Minibinder design against a Microviridae nonstructural protein

The target was a nonstructural protein from Microviridae sp., possibly a single domain of it.

Target sequence: MKHQVLSVYDSKAKAFAQPFFTANREIALRAFAAAVNDRELLVGKFPQDYTLYLLGEFDDELGGINMLPQPENLGLAANFKTE

Starting binder sequence: SKKEIKKVMKALSGVTSKDIKRTFINVMKKLSDKALREILKAARKKGKPERRVARKMLKFAAKEGVKISEDDLAILEFLANLDALYDPDDDDDQ

A model of the two together, with the target as the first chain:
Amino acid sequence: MKHQVLSVYDSKAKAFAQPFFTANREIALRAFAAAVNDRELLVGKFPQDYTLYLLGEFDDELGGINMLPQPENLGLAANFKTE
Amino acid sequence: SKKEIKKVMKALSGVTSKDIKRTFINVMKKLSDKALREILKAARKKGKPERRVARKMLKFAAKEGVKISEDDLAILEFLANLDALYDPDDDDDQ
């Protein structure tokens, strides 16, 4: 199974958060959107400062991480707000 | 039970995300009332409850052998483990 490897970039800190893993990118997009629509979480309070990136894949059969040549921008947090 | 779930959701009235609330309900429906009372305690503590409650739900789901969907699991793990979601000054242990 190939797990997606993702991180949230904070443009104020100029840093990527600790990576997280999901079974596919759609699950990651839904989890990120859920957090963005919480007004008390930082990604919801300052959605212009946070961007979701795909970093690569982890193969749980081979034990390998296949990094993308560069992080793939999956969207600014503001793009996931439903208002 | 539905009664205990309602108490927890009342304590979580500050949580505004529909998807987070749905995940919390989905998981709590599968947990014992003993677990729900502990989750209620975590929900009532000062600070932002999302991290504390998600961590408790993961703990009790594992302890009670409850199956969580991949979508609900991703949300719980995101809330429980991604410190970047939270203000550094927040204290979820109080």
């Amino acid at each position: 199974m190939k797990h997606q490897v993702l991180s949230v970039y904070d443009s104020k800190a100029k840093a990527f958060a600790q990576p997280f893993f999901t079974a596919n990118r759609e699950i990651a997009l839904r989890a990120f959107a859920a957090a963005v629509n919480d007004r008390e979480l930082l990604v919801g309070k300052f959605p212009q400062d946070y961007t979701l990136y795909l970093l690569g894949e982890f193969d749980d059969e081979l034990g390998g991480i296949n990094m993308l040549p560069q992080p793939e921008n999956l969207g600014l947090a503001a793009n996931f707000k439903t208002e | 039970s539905k009664k205990e779930i309602k108490k927890v959701m009342k304590a979580l009235s500050g949580v505004t995300s529909k998807d987070i609330k749905r995940t919390f309900i989905n998981v709590m429906k599968k947990l014992s009332d003993k677990a729900l009372r502990e989750i209620l305690k975590a929900a009532r503590k000062k600070g932002k409850p999302e991290r504390r409650v998600a961590r408790k739900m993961l703990k009790f789901a594992a302890k009670e052998g409850v199956k969580i969907s991949e979508d609900d699991l991703a949300i719980l793990e995101f809330l429980a483990n991604l410190d970047a979601l939270y203000d550094p000054d927040d204290d979820d242990d109080q």

All complex structures were predicted, and effects on binding were computed from them rather than measured.

1. The first mutant of the starting binder, the initial template, had threonine in place of Asp19, valine in place of Ile20 and tyrosine in place of Phe78. Predicted affinity decreased sharply. In the template, Asp19 and Ile20 lay against target Ala34, while Phe78 sat among target Phe20, Ala31, Phe32 and Ala35. A hydroxyl may suit that nonpolar patch poorly, but the mutant could not be placed reliably on the target.

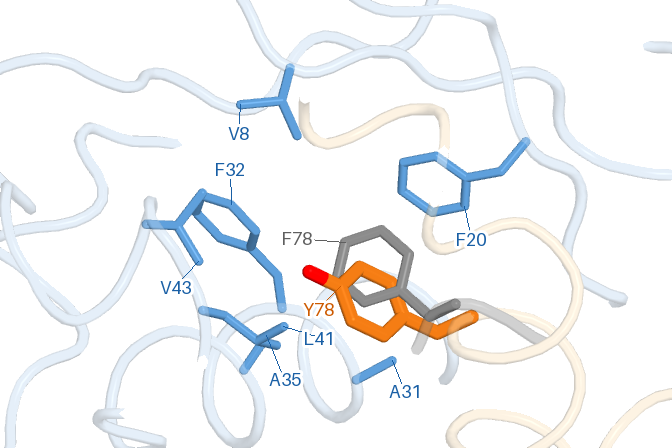
Tyrosine (orange) in place of binder Phe78 (gray), with target residues in blue, including Phe20, Ala31, Phe32 and Ala35. Throughout, dashed lines are the polar contacts of just the one model drawn; the discussion ignores those that don't recur across predictions.

2. With histidine in place of Thr16 and valine in place of Tyr86, predicted binding was greatly reduced. Binder Thr16 had hydrogen-bonded to the backbone of target Asn37 and Arg39, and binder Tyr86 had rested on target Leu41. Both changes altered loop-to-loop contacts, though no dependable model showed what replaced them.

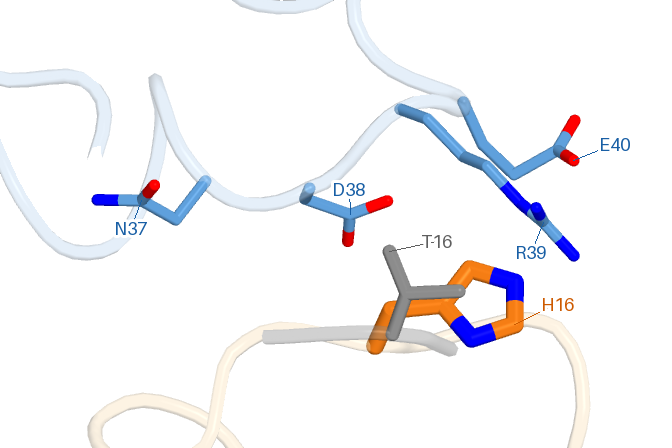
Histidine in place of binder Thr16, beside target Asn37, Asp38, Arg39 and Glu40.

3. Aspartate in place of Ser17, phenylalanine in place of Leu79 and serine in place of Asp87 caused a large decrease in predicted affinity. Binder Ser17 had hydrogen-bonded to the backbone of target Ala34, while the other two only grazed the target. A carboxylate next to target Asp38 might be repelled, but the mutant's binding mode was uncertain.

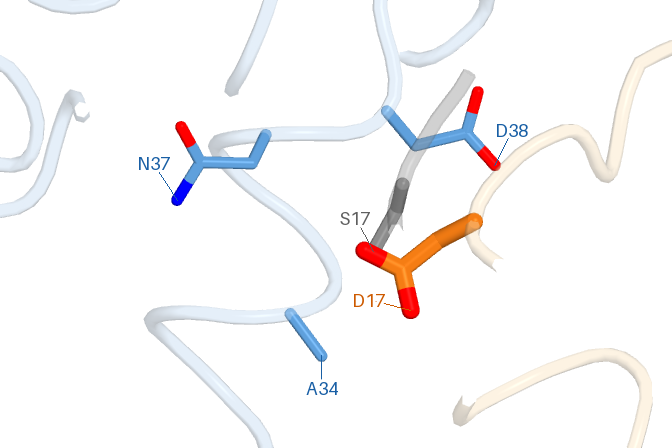
Aspartate in place of binder Ser17, near target Ala34, Asn37 and Asp38.

4. The next mutant carried phenylalanine in place of Glu70 and alanine in place of Leu85, and predicted binding was strongly reduced. Binder Glu70 had been marginal to the interface, whereas Leu85 had leaned on target Val43 and shared a backbone hydrogen bond with target Leu42. Alanine would offer less nonpolar surface there, although no convincing complex emerged to confirm this.

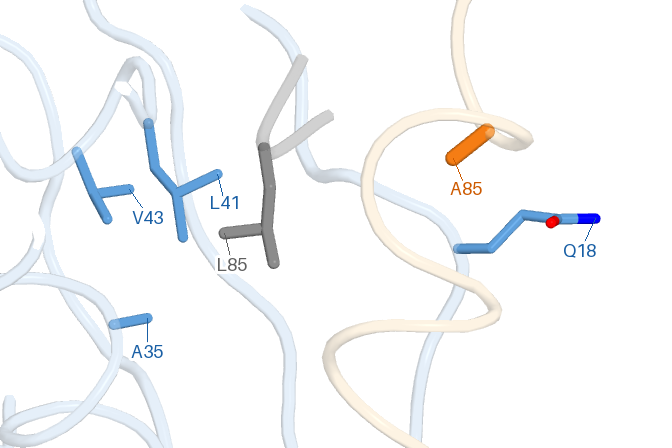
Alanine in place of binder Leu85, overlaid on the template's pose near target Leu41 and Val43.

5. Tryptophan went in place of both Asp19 and Phe78. Predicted affinity decreased steeply. The original binder residues had both met the target helix, at Ala34 and around Ala31 respectively. Two large indoles may have crowded this close approach, but the prediction gave no reliable arrangement.

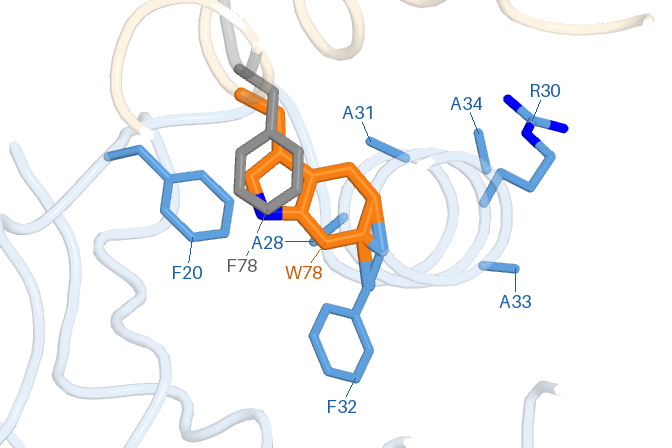
Tryptophan in place of binder Phe78, with target Phe20, Ala31 and Phe32 among the residues shown.

6. Glutamine in place of Leu79, together with phenylalanine in place of Tyr86, greatly reduced predicted binding. Both old side chains had been near target Leu41, the leucine only just touching it. The mutant lacked a trustworthy bound model, and these modest contacts did not explain so large a loss.

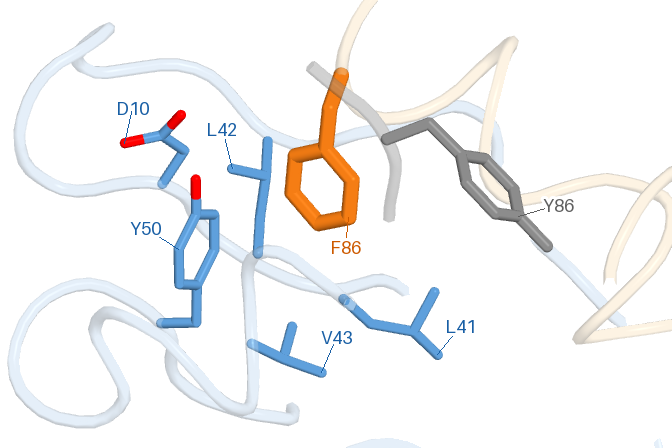
Phenylalanine in place of binder Tyr86, overlaid on the template's pose beside target Leu41, Leu42 and Val43.

7. A single change, glutamine in place of Leu85, sharply decreased predicted affinity. Glutamine kept neither the backbone hydrogen bond to target Leu42 nor the packing against target Val43, and binder Phe78 lost touch with target Ala31. New backbone hydrogen bonds from binder Thr16 and Ser17 to target Asp38 did not compensate. The nonpolar stretch facing position 85 probably needed a hydrophobic partner.

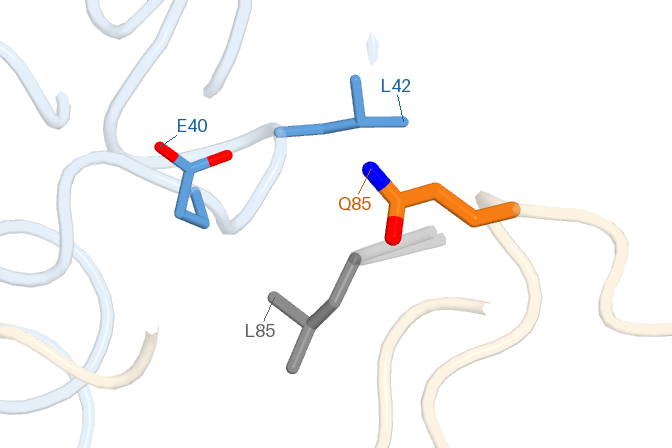
Glutamine in place of binder Leu85, near target Glu40 and Leu42, with the template overlaid on the mutant's pose.

8. This mutant combined glutamate in place of Lys48, proline in place of Asp71 and methionine in place of Phe78. Predicted binding was much reduced. Methionine retained the phenylalanine's partners, but proline gave up a salt bridge to target Arg30 and may have strained its own helix. Binder residue 48 shifted its hydrogen bond from the backbone of target Glu40 to that of Leu42, while binder Leu85 lost its hold on target Leu42 and Val43.

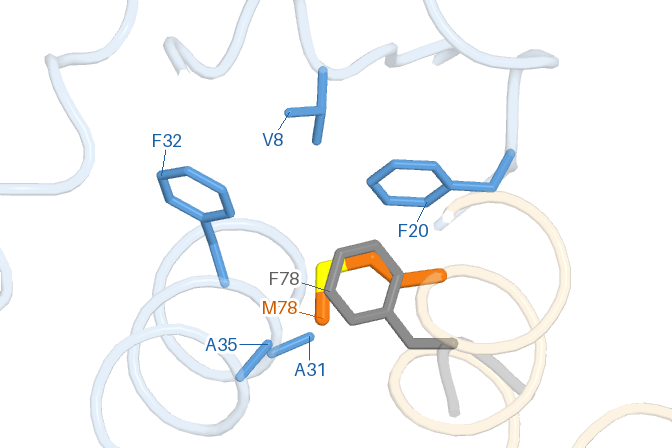
Methionine in place of binder Phe78, among target Val8, Phe20, Ala31, Phe32 and Ala35.

9. Leucine in place of Phe78 and tryptophan in place of Leu85 left predicted binding essentially unchanged. Leucine still reached target Phe20, Ala31 and Phe32, while tryptophan left target Leu42 and Val43 for Gln18 and Pro19. Binder Tyr86 lost contact with target Leu41, and binder Glu70 gained contact with target Ala23. Gains and losses apparently balanced, and the template was retained.

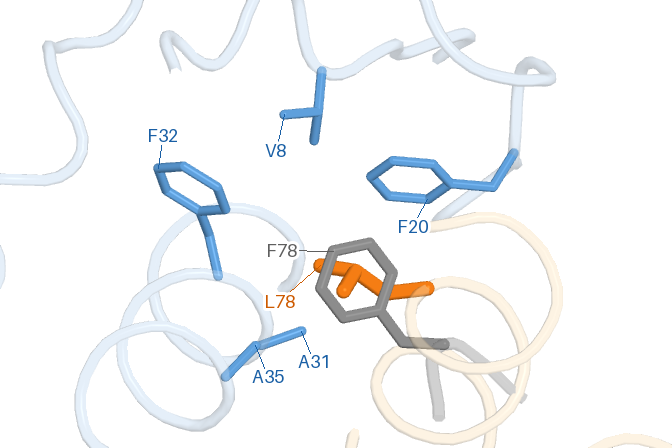
Leucine in place of binder Phe78, facing target Phe20, Ala31, Phe32 and Ala35.

10. With phenylalanine in place of Ala84, predicted affinity increased. The alanine, in a binder loop, had only brushed target Ala17 and Leu42, whereas the ring reached target Val8, Ala17, Val43 and Tyr50. Covering this largely hydrophobic patch probably outweighed the loss of the hydrogen bond from binder Lys48 to the backbone of target Glu40. This mutant became the template.

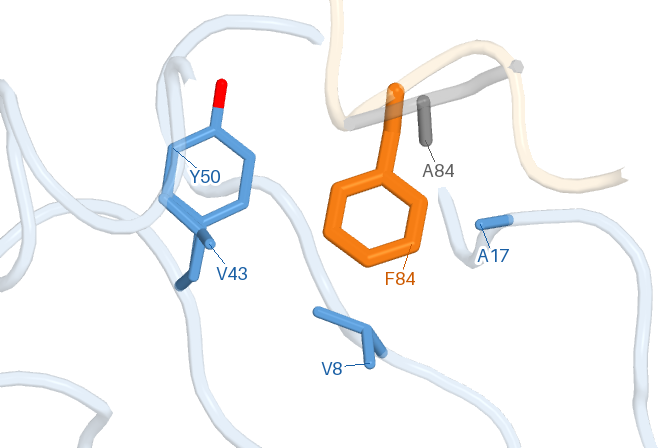
Phenylalanine in place of binder Ala84, with target Val8, Ala17, Val43 and Tyr50.

11. Tyrosine in place of Phe78 was paired with proline in place of Tyr86, and predicted affinity decreased greatly. Tyrosine kept target Phe20 and Ala35 but lost Phe32, and proline no longer touched target Leu41. Binder Phe84 also came away from target Val8 and Val43, suggesting that one or both changes disturbed the neighbouring packing.

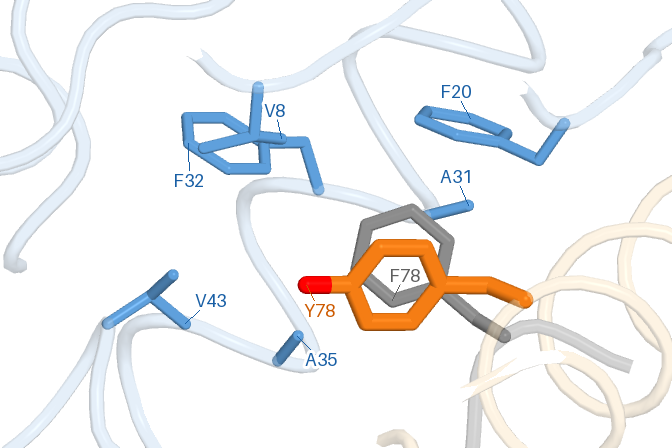
Tyrosine in place of binder Phe78, near target Val8, Phe20, Phe32 and Ala35.

12. Serine in place of Ala35, arginine in place of Glu50 and proline in place of Asp87, all on the binder, improved predicted binding. Glu50 had held a negative charge close to target Asp38; arginine instead formed salt bridges with target Asp38 and Glu40 and lay along both and Leu41. Binder Ser35 made no lasting contact, and Pro87 touched target Leu42 as the aspartate had. The charge reversal was the likeliest cause, though it was not tested alone. All three changes entered the template.

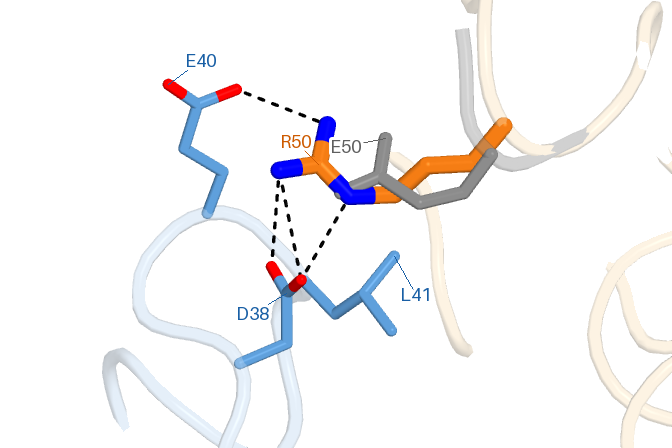
Arginine in place of binder Glu50, beside target Asp38, Glu40 and Leu41.

13. Glutamate in place of Leu85 strongly reduced predicted binding. It touched target Leu41 and Leu42 and hydrogen-bonded to the latter's backbone, but the leucine's backbone-to-backbone bond and its contact with target Val43 were gone. As with glutamine, a polar end group seemed a poor match for this nonpolar surface.

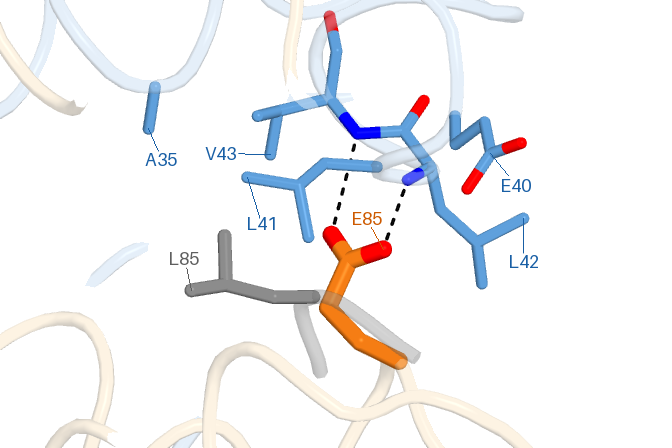
Glutamate in place of binder Leu85, next to target Leu41, Leu42 and Val43.

14. When phenylalanine stood in place of Arg50 and tyrosine in place of Phe78, predicted affinity decreased sharply. No credible complex was obtained, but phenylalanine could not have kept the salt bridges to target Asp38 and Glu40. Tyrosine at binder position 78 again accompanied a large loss, as before alongside another change.

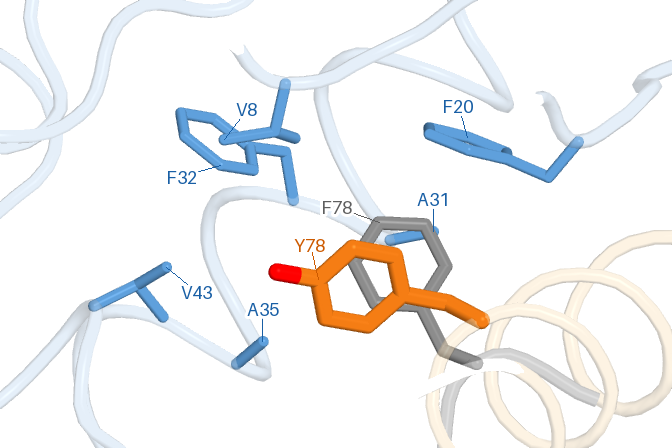
Tyrosine in place of binder Phe78, shown with target Phe20, Ala31, Phe32 and Val43.

15. The mutant with leucine in place of Ile20 and serine in place of both Arg50 and Asn81 had much reduced predicted binding. Binder Leu20 preserved the contacts with target Ala34 and Asp38. Binder Ser50, short and uncharged, lost target Asp38, Glu40 and Leu41, and binder Ser81 lost a backbone hydrogen bond with target Gln18. The missing salt bridges plausibly contributed.

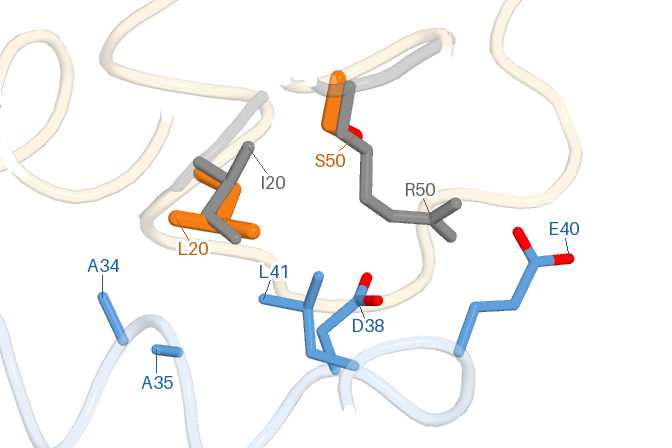
Leucine in place of binder Ile20 and serine in place of binder Arg50, near target Ala34, Asp38, Glu40 and Leu41.

16. Leucine in place of Asp19 and lysine in place of Arg50 brought a large decrease in predicted affinity. Leucine still met target Ala34. Lysine kept both salt bridges but lacked arginine's packing against target Asp38, Glu40 and Leu41, and binder Thr16 no longer rested on target Arg39. Charge alone may therefore be insufficient at position 50, although the change at 19 could share responsibility.

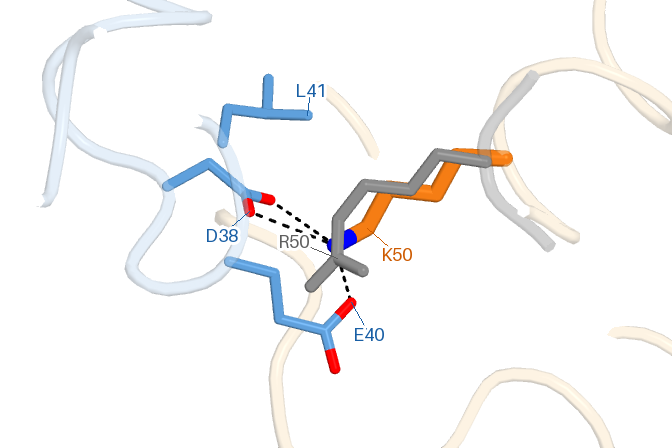
Lysine in place of binder Arg50, with target Asp38, Glu40 and Leu41.

17. On its own, valine in place of Asp19 reduced predicted binding. Valine touched target Ala34 just as aspartate had, and the only contact lost was between binder Glu70 and target Ile27. The contacts offered no clear explanation.

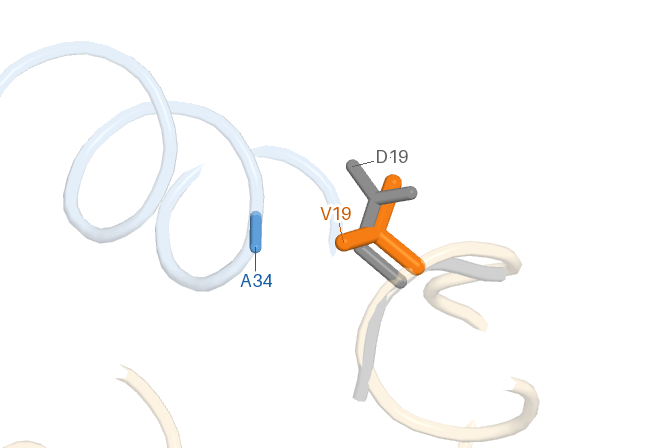
Valine in place of binder Asp19, opposite target Ala34.

18. Isoleucine in place of Phe78 came with glutamine in place of Leu82. Predicted affinity increased. Isoleucine held target Phe20 and Ala31 while giving up Phe32 and Ala35. Glutamine traded the leucine's packing against target Gln18 and Phe20 for a hydrogen bond to the Gln18 backbone, as binder Asn81 lost its own bond to that residue. Binder Glu70 and Leu85 gained contacts with target Ala23 and Leu41 respectively, so the binder may have settled more favorably. Neither change could be credited separately, and both were carried forward.

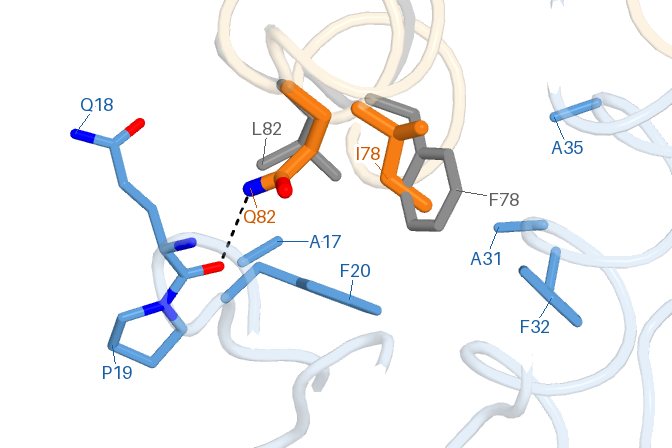
Isoleucine in place of binder Phe78 and glutamine in place of binder Leu82, near target Gln18, Phe20 and Ala31.

19. With arginine in place of Leu79, predicted binding was greatly reduced. Leucine had scarcely reached target Leu41, whereas arginine lay against target Ala35 and Leu41, formed a salt bridge with Asp38 and hydrogen-bonded to the Ala34 backbone. However, binder Thr16 and Ser17 lost their hydrogen bonds to target Ala34, Asp38 and Arg39. Arginine seemingly competed with that binder loop for the same site.

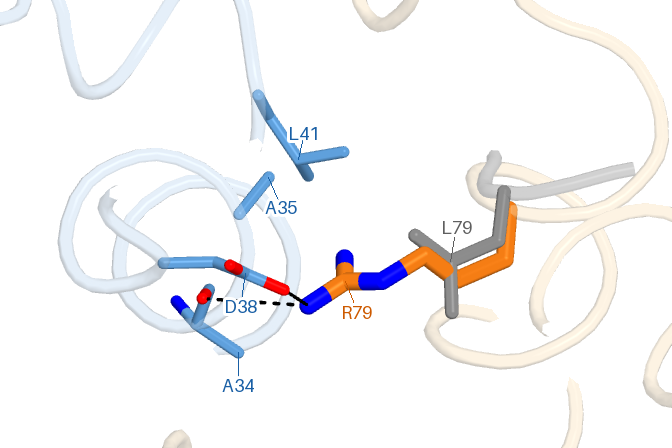
Arginine in place of binder Leu79, among target Ala34, Ala35, Asp38 and Leu41.

The best design was mutant 18, with a confidently modelled interface and predicted binding far better than at the start. It carried Ser35, Arg50, Ile78, Gln82, Phe84 and Pro87.

Final binder sequence: SKKEIKKVMKALSGVTSKDIKRTFINVMKKLSDKSLREILKAARKKGKPRRRVARKMLKFAAKEGVKISEDDLAILEILANQDFLYPPDDDDDQ

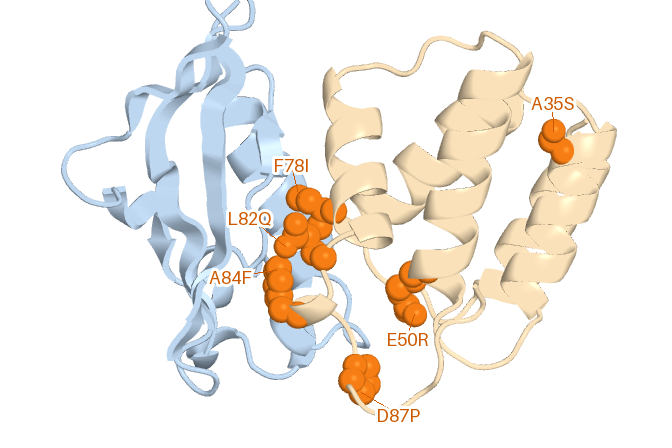
The final complex, with the target pale blue, the binder pale orange and side chains that differ from the start as orange spheres.

Against this target, the predictions favored an aromatic ring at binder position 84, covering target Val8, Ala17, Val43 and Tyr50, and a hydrophobic residue at 85, where leucine lay on target Leu41 and Val43 and paired its backbone with Leu42. They also favored designs with arginine at 50, opposite target Asp38 and Glu40, and with isoleucine at 78 on target Phe20 and Ala31 together with glutamine at 82 bonded to the target Gln18 backbone. The best model retained the hydrogen bonding of binder Thr16 and Ser17, the packing of binder Asp19, Ile20 and Ile75 around target Ala34, and the salt bridge from binder Asp71 to target Arg30.

Single changes argued against glutamine or glutamate at binder position 85, valine at 19 and arginine at 79, whose new contacts came at the expense of existing ones. Tyrosine or tryptophan at 78 and replacements for Arg50 were also disfavored in the predictions, though only ever in combination with other changes.